Minibinder design against a DPANN class IV adenylate cyclase

Target, a class IV adenylate cyclase from the DPANN group: MREIEVKILNINKNEIEKKLALLGVKKTFEGMLEAYYFDYPNLKLRKSGKTLRLRKEDGKAVLTFKQKVNDKKFKIRNEHEVELSDFGKAKQILELLGLRVFSGINKKRTAYTLGEVHLEIDKYLGKYSFVPEFLEIESEDERLIYKYAGMLGFKPKDCKPWSMVDIINHYKVKKISNKIR

Starting binder, 72 residues: KLSLEELKEKMVLVVEKYGGTNKKAVVKVVGEYLIYAYKKYPEEMIIKLMKKFKKEIKGKHPEVEEFIDDLL

Co-folded model of the target and the binder:
């Protein structure tokens, strides 16, 4: 399934939620997400633009495989996702196949659905807590992304086609800059 | 474009040549090299770089070591 995603940085959750309420948009999820990124020891998946993630969501496990599609304007992924009944067993199976956890992130997510568009407000926790709250807008249709970003008061320039690595590195640079001022 | 190994070598050189005379300026220069790295490399590789760098200067420059520890 093709998915287009943008990130809008440094948002105010209360302001976004007020606008979503005026649009009649209901919250579809609010909770903690624990994500574990798996790869081979030689990082074969990462080197070929692939991501394997096992994520814990309120006692459920979600296994996601993403494959990068080259596009300079948007972050586009072919995504395959399945819900699993047992996180521990899934992790054990992946490890027996020779995969290892090489990275992880814990975050608080509040999610909304508006027609064919998914909206998420994310806050990274733990070692990445220096990243301010940000908004994700996801759709198969890039025009809807810009439409709903505009309805929330954002301009096209605010919509970053960024990965988790891009946003983390952006704020690491800011953190270093502040320390060496 | 500098490799991570070249960046490490430049950071070690700056610390060894100037770490005794202007500690704040050395931290600034090391920070600027790390900013360069974060703009070009994924964090996991930069963490490995910082750990190698810290080992090479261990016990010699507490202010630089503290700065690196705050980033790790």
């Amino acid at each position: 399934m093709r998915e287009i995603e943008v990130k809008i940085l440094n948002i105010n959750k209360n302001e976004i939620e007020k606008k979503l309420a005026l649009l009649g948009v209901k919250k579809t999820f609010e909770g903690m997400l624990e994500a574990y990124y798996f790869d081979y020891p030689n990082l074969k998946l990462r080197k070929s633009g692939k991501t394997l993630r096992l994520r814990k969501e309120d006692g459920k496990a979600v296994l996601t495989f993403k494959q990068k599609v080259n596009d300079k304007k948007f972050k586009i992924r072919n995504e395959h996702e399945v819900e699993l009944s047992d996180f521990g067993k899934a992790k054990q199976i992946l490890e027996l196949l020779g995969l290892r956890v090489f990275s992880g992130i814990n975050k608080k997510r509040t999610a909304y659905t508006l027609g064919e568009v998914h909206l998420e407000i994310d806050k990274y926790l733990g070692k990445y807590s220096f990243v301010p709250e940000f908004l994700e807008i996801e759709s198969e249709d890039e025009r809807l992304i810009y439409k709903y970003a505009g309805m929330l008061g954002f301009k096209p320039k605010d919509c970053k086609p960024w990965s988790m690595v891009d946003i983390i590195n952006h704020y690491k640079v800011k953190k270093i800059s502040n320390k060496i001022r | 474009k500098l490799s991570l190994e070249e960046l490490k070598e430049k950071m070690v050189l700056v610390v060894e040549k100037y770490g005794g005379t202007n500690k704040k300026a050395v931290v600034k220069v090391v920070g600027e090299y790390l900013i360069y790295a974060y703009k070009k490399y994924p964090e996991e590789m930069i963490i490995k770089l910082m750990k190698k760098f810290k080992k090479e200067i261990k016990g010699k420059h507490p202010e630089v070591e503290e700065f690196i520890d705050d980033l790790l």

The site centres on a helical stretch of the target, Asn169 to Ile180, where hydrophobic side chains sit among lysines. The binder covers it with Lys28, Ile35, Tyr38 and Lys39 of helix 2 and Phe67, Asp70 and Leu71 of helix 4, while Glu43 of helix 3 reaches target Tyr128. All structures and binding effects here are computed, and none has been measured. Each round mutates the best binder so far, called the reference.

Round 1 changes Gly31 to Pro, Lys39 to Leu and Glu43 to Tyr, and predicted affinity turns out far lower. In the reference, Lys39 rests on target Val173, and Glu43 hydrogen-bonds to target Tyr128 and pairs with target Lys172. The variant cannot be placed reliably. Proline may disrupt helix 2, though its effect is not isolated.

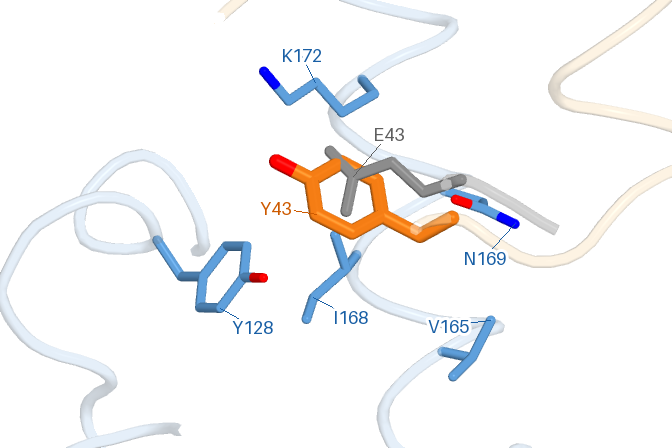
Glu43 to Tyr near target Tyr128 and Lys172, with the old side chain gray, the new one orange and target residues blue. Dashes in these pictures mark polar contacts in a single prediction; the discussion ignores those that don't recur across predictions.

Round 2 compares Glu43 to Lys, Glu44 to Asp and Phe67 to Ala with the reference; the computed outcome is strongly negative for binding. No dependable pose emerges. Lysine plausibly repels target Lys172, and alanine lacks the ring that covered target Lys179 and Ile180.

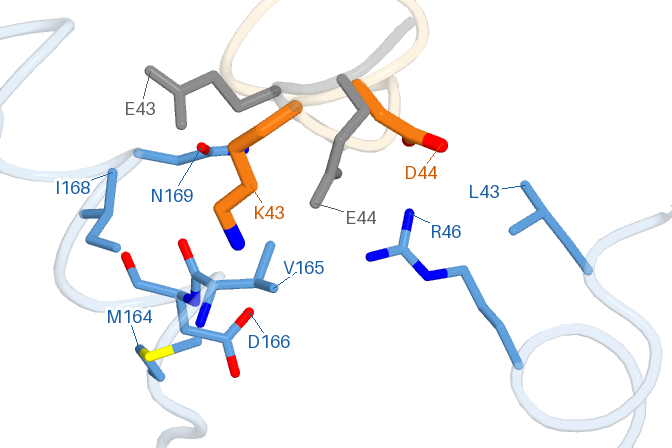
Glu43 to Lys and Glu44 to Asp, overlaid on the reference pose near target Arg46 and Ile168.

In round 3, with Val27 to Ile, Tyr38 to Met and Pro42 to Leu, the modelled bond with the target is far weaker. Binder Tyr38 had lain against target Asn169, Lys172 and Ile176, while the other two made only glancing contact. Losing the ring is a likely cause, but the variant's position is uncertain.

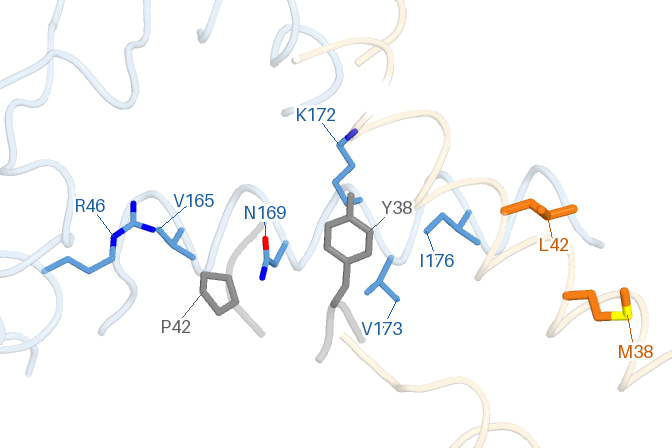
Tyr38 to Met and Pro42 to Leu, overlaid on the reference pose near target Arg46, Asn169 and Ile176.

Following Lys1 to Met, Glu32 to Asp and Ile46 to Thr in round 4, predicted affinity is much lower. Binder position 32 only grazes target Ile180 before and after, and the other two have no lasting target contact, so the contacts do not explain the drop.

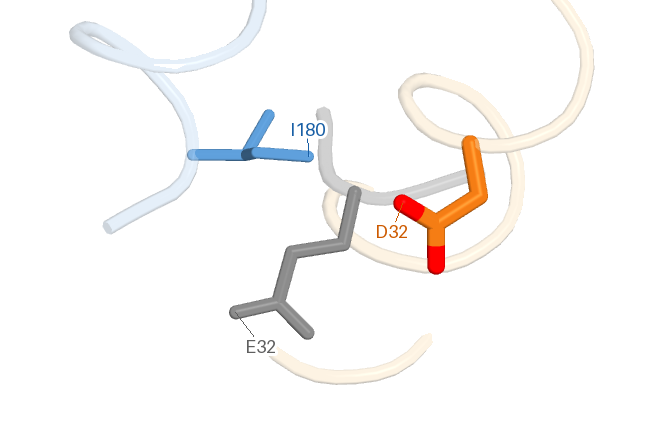
Glu32 to Asp beside target Ile180.

Round 5 tests Lys28 to Arg, Tyr38 to Ala and Leu71 to Phe; the computed effect on binding is sharply negative. The original residues together cover the target helix from Asn169 to Ile180, and the variant finds no convincing placement. Alanine probably leaves a gap, and phenylalanine may crowd target Lys175 and Ile176.

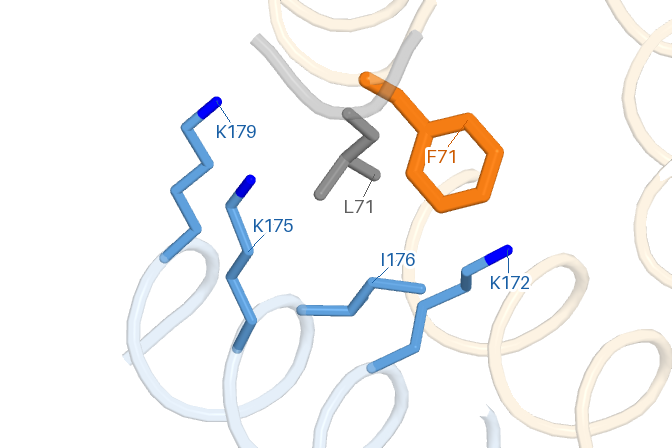
Leu71 to Phe among target Lys172, Lys175, Ile176 and Lys179.

In round 6, with Lys39 to Arg, Pro42 to Asp and Ile47 to Asp, predicted binding is stronger than in the reference. Asp42, in the binder loop before helix 3, forms a salt bridge with target Arg46 and touches target Val165. Binder Asp47 pairs with target Lys127, as does Glu44, although Glu43 loses its bridge and Arg39 only brushes target Val173. Acids seem to suit this basic patch. The variant replaces the starting design as the reference.

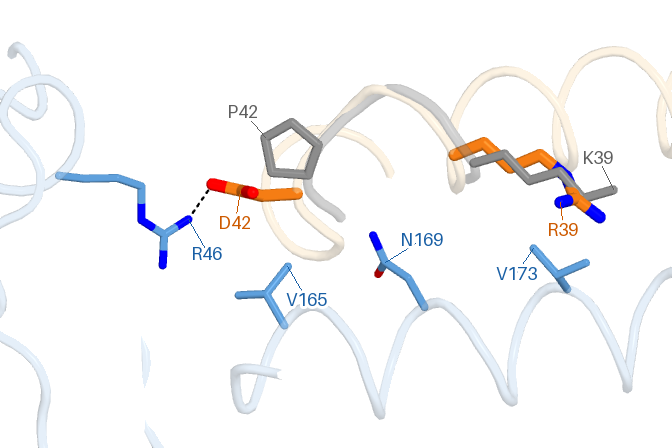
Pro42 to Asp and Lys39 to Arg with target Arg46, Val165 and Val173.

After Leu34 to Phe and Tyr41 to Trp in round 7, modelled affinity turns out lower. Binder Phe34 still only skims target Ile176, and loop position 41 loses its backbone hydrogen bond to target Asn169. Packing also loosens at binder Lys28, Tyr38 and Asp42, suggesting that the added bulk shifts the fit.

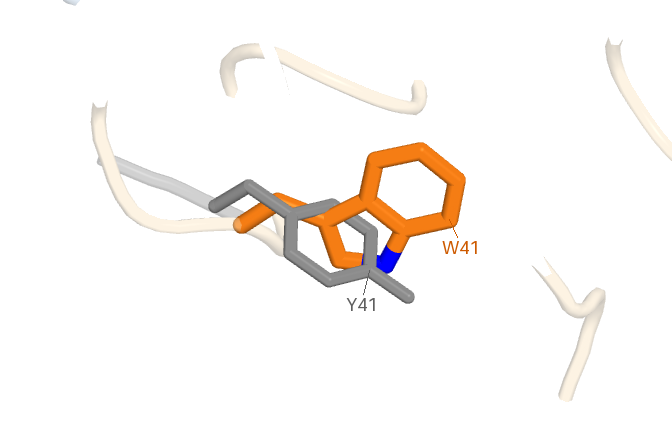
Tyr41 to Trp, with no target residue near enough to draw.

Round 8 sets Tyr41 to Phe and Leu71 to Ile against the reference; the computed outcome is roughly flat. Binder Phe41 keeps the backbone bond to target Asn169, so the hydroxyl appears dispensable. Ile71 stays on target Ile176 and trades target Lys175 for Lys179. Neither mutation is kept.

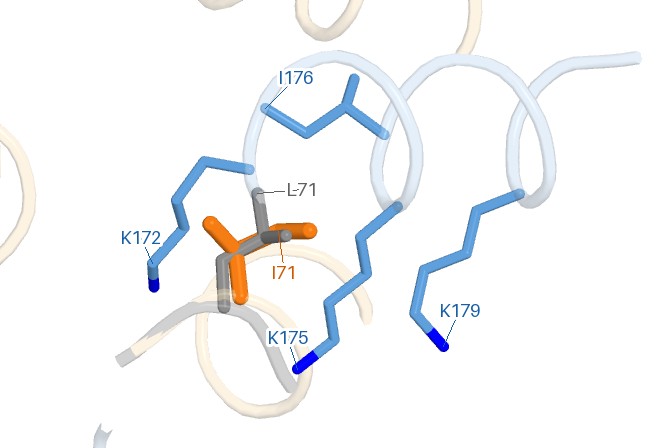
Leu71 to Ile among target Lys172, Lys175, Ile176 and Lys179.

In round 9, with Leu7 to Ile, Asp42 to Pro and Asp70 to Ser, predicted binding is about as strong as in the reference. Position 7 makes no steady contact. The binder gives up salt bridges to target Arg46 and Lys179, but its Glu44 switches from target Lys127 to Arg46, which may compensate. The reference stays.

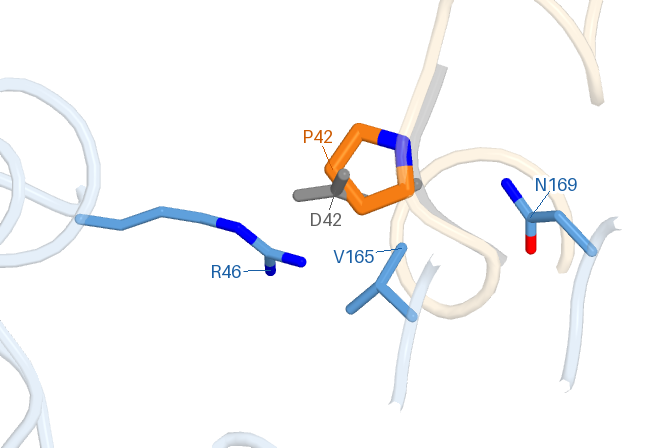
Asp42 to Pro near target Arg46, Val165 and Asn169.

Following Glu44 to Asp and Ile46 to Val in round 10, predicted affinity is higher. The shorter acid on helix 3 leaves target Ser103, Lys127 and Tyr128 for a salt bridge with target Arg46, and binder Glu43 gains a backbone hydrogen bond to target Asn169. Binder Val46 has no steady target contact but could contribute indirectly. Both mutations carry forward.

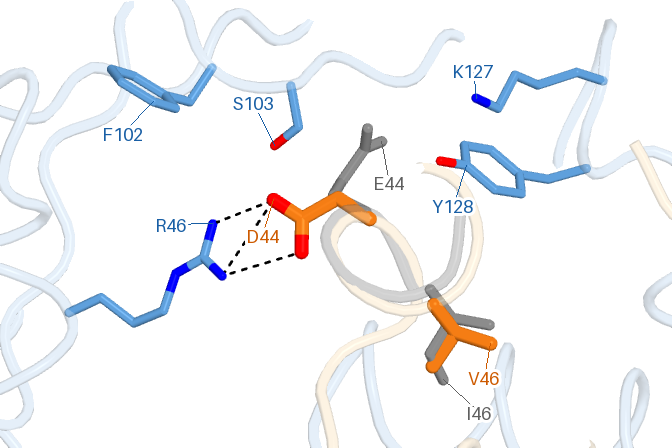
Glu44 to Asp and Ile46 to Val with target Arg46, Ser103, Lys127 and Tyr128.

Round 11 tries Asp42 to Leu, Asp44 to Glu and Phe67 to Leu; the computed result is strongly negative for binding. Both acids that paired with target Arg46 are altered, the ring on target Lys179 and Ile180 is gone, and no reliable pose remains to show which loss matters.

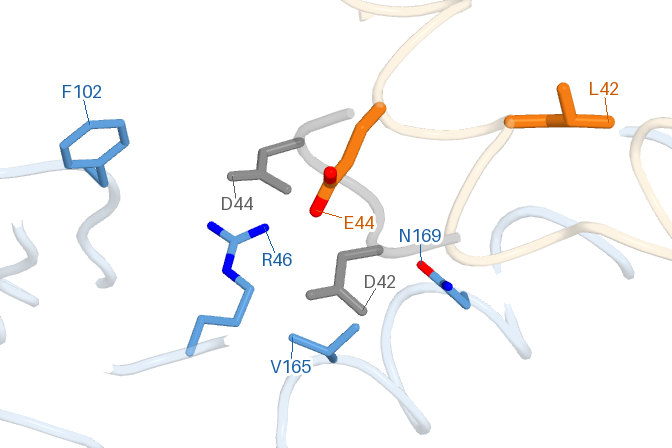
Asp42 to Leu and Asp44 to Glu, overlaid on the reference pose near target Arg46 and Phe102.

In round 12, with Asp42 to Tyr, Met45 to Asp and Asp47 to Trp, the modelled bond is weaker. Binder Tyr42 lies against target Arg46 and Val165, and Asp45 takes over its salt bridge. Trp47 loses the pairing with target Lys127 and gains nothing, while Glu43 loses its backbone bond to target Asn169. Either loss could account for the decline.

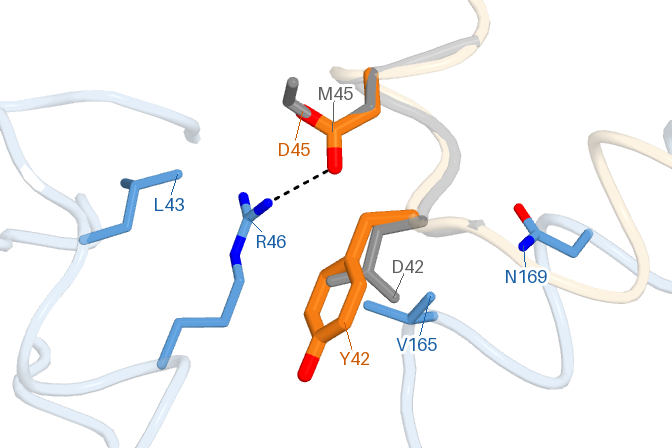
Asp42 to Tyr and Met45 to Asp with target Leu43, Arg46 and Val165.

After Asp42 to Met and Phe67 to Val in round 13, expected affinity is far lower. The binder has no well-defined placement. Methionine cannot form a salt bridge with target Arg46, but neither could the tolerated proline of round 9. Suspicion therefore also falls on binder position 67, where each smaller side chain has accompanied a large drop.

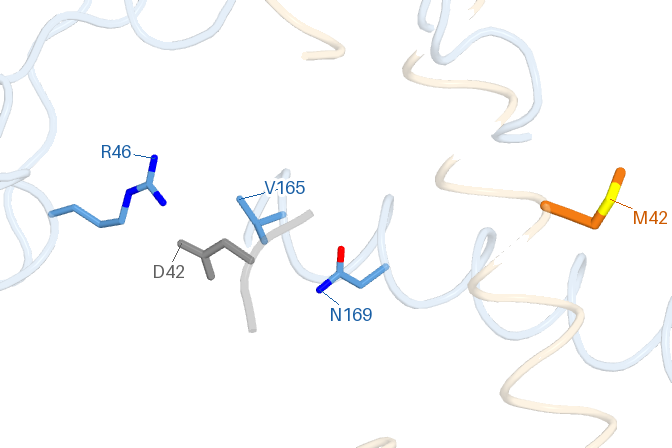
Asp42 to Met, overlaid on the reference pose near target Arg46, Val165 and Asn169.

Round 14 compares Asp42 to Pro, Glu43 to Phe and Met45 to Glu with the reference; the computed outcome is positive for binding. Binder Phe43 keeps contact with target Tyr128 and Ile168 and adds Met164 and Val165, a hydrophobic patch that plausibly suits a ring better than an acid. Pro42 rests on target Arg46 and Val165, while Glu45 supplies a salt bridge to that arginine and touches target Leu43. Binder Asp44 gains contact with target Phe102 and a hydrogen bond to target Ser103, though helix 2 loses some packing. All three mutations are kept.

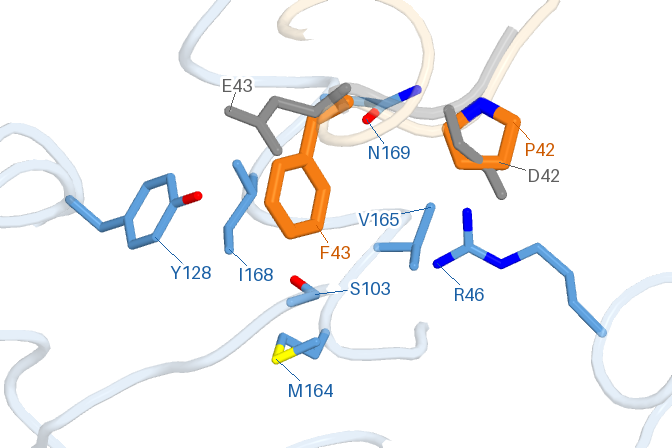
Glu43 to Phe and Asp42 to Pro with target Arg46, Tyr128, Met164, Val165 and Ile168.

In round 15, with Lys28 to Met, Gly31 to Leu and Phe43 to Val, predicted binding is far weaker than in the reference. Binder Met28 stays on target Ile180, but Val43 no longer reaches target Tyr128, Met164 or Val165. Leu31 gains target Ile176 and Ile180 while binder Phe67 loses the latter, so the leucine may displace the ring.

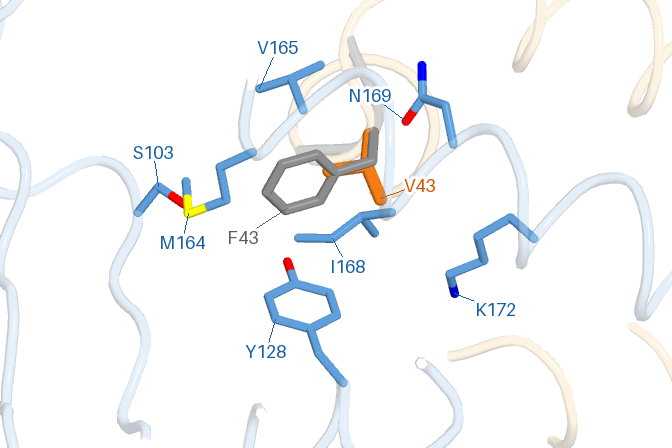
Phe43 to Val near target Tyr128, Met164, Ile168 and Lys172.

The best design comes from round 14 and is predicted to bind far better than the start, with a confidently modelled interface: KLSLEELKEKMVLVVEKYGGTNKKAVVKVVGEYLIYAYRKYPFDEVDKLMKKFKKEIKGKHPEVEEFIDDLL

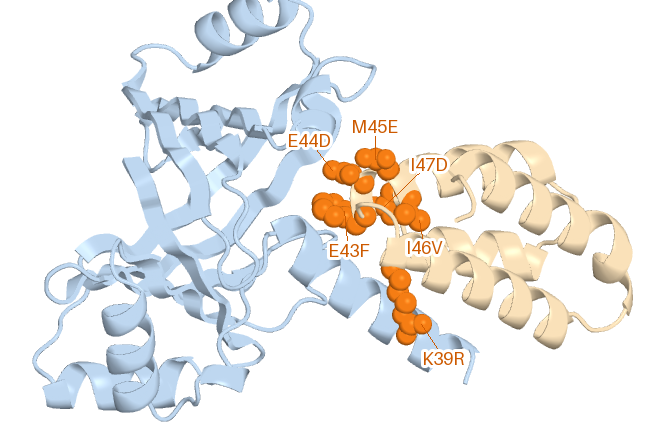
The final complex, with the target pale blue, the binder pale orange and side chains that differ from the start as orange spheres.

The predictions favor a binder that combines hydrophobic packing with well-placed acids. Binder Ile35, Tyr38 and an aliphatic residue at 71 cover target Ile176, Lys28 and Phe67 cover target Ile180, and Phe43 fills the patch around target Tyr128 and Met164. The binder backbone at 38, 41 and 43 hydrogen-bonds to target Asn169. Acids at 44 and 45 engage target Arg46, Asp70 pairs with target Lys179, and Asp47 finds a target lysine, Lys172 in the final model. Position 42 accepts proline or aspartate.

The predictions argue against smaller replacements for the rings at binder positions 38, 43 and 67, proline or leucine at 31, and extra bulk at 34 and 41. These mutations all came in groups, so each warning is an inference.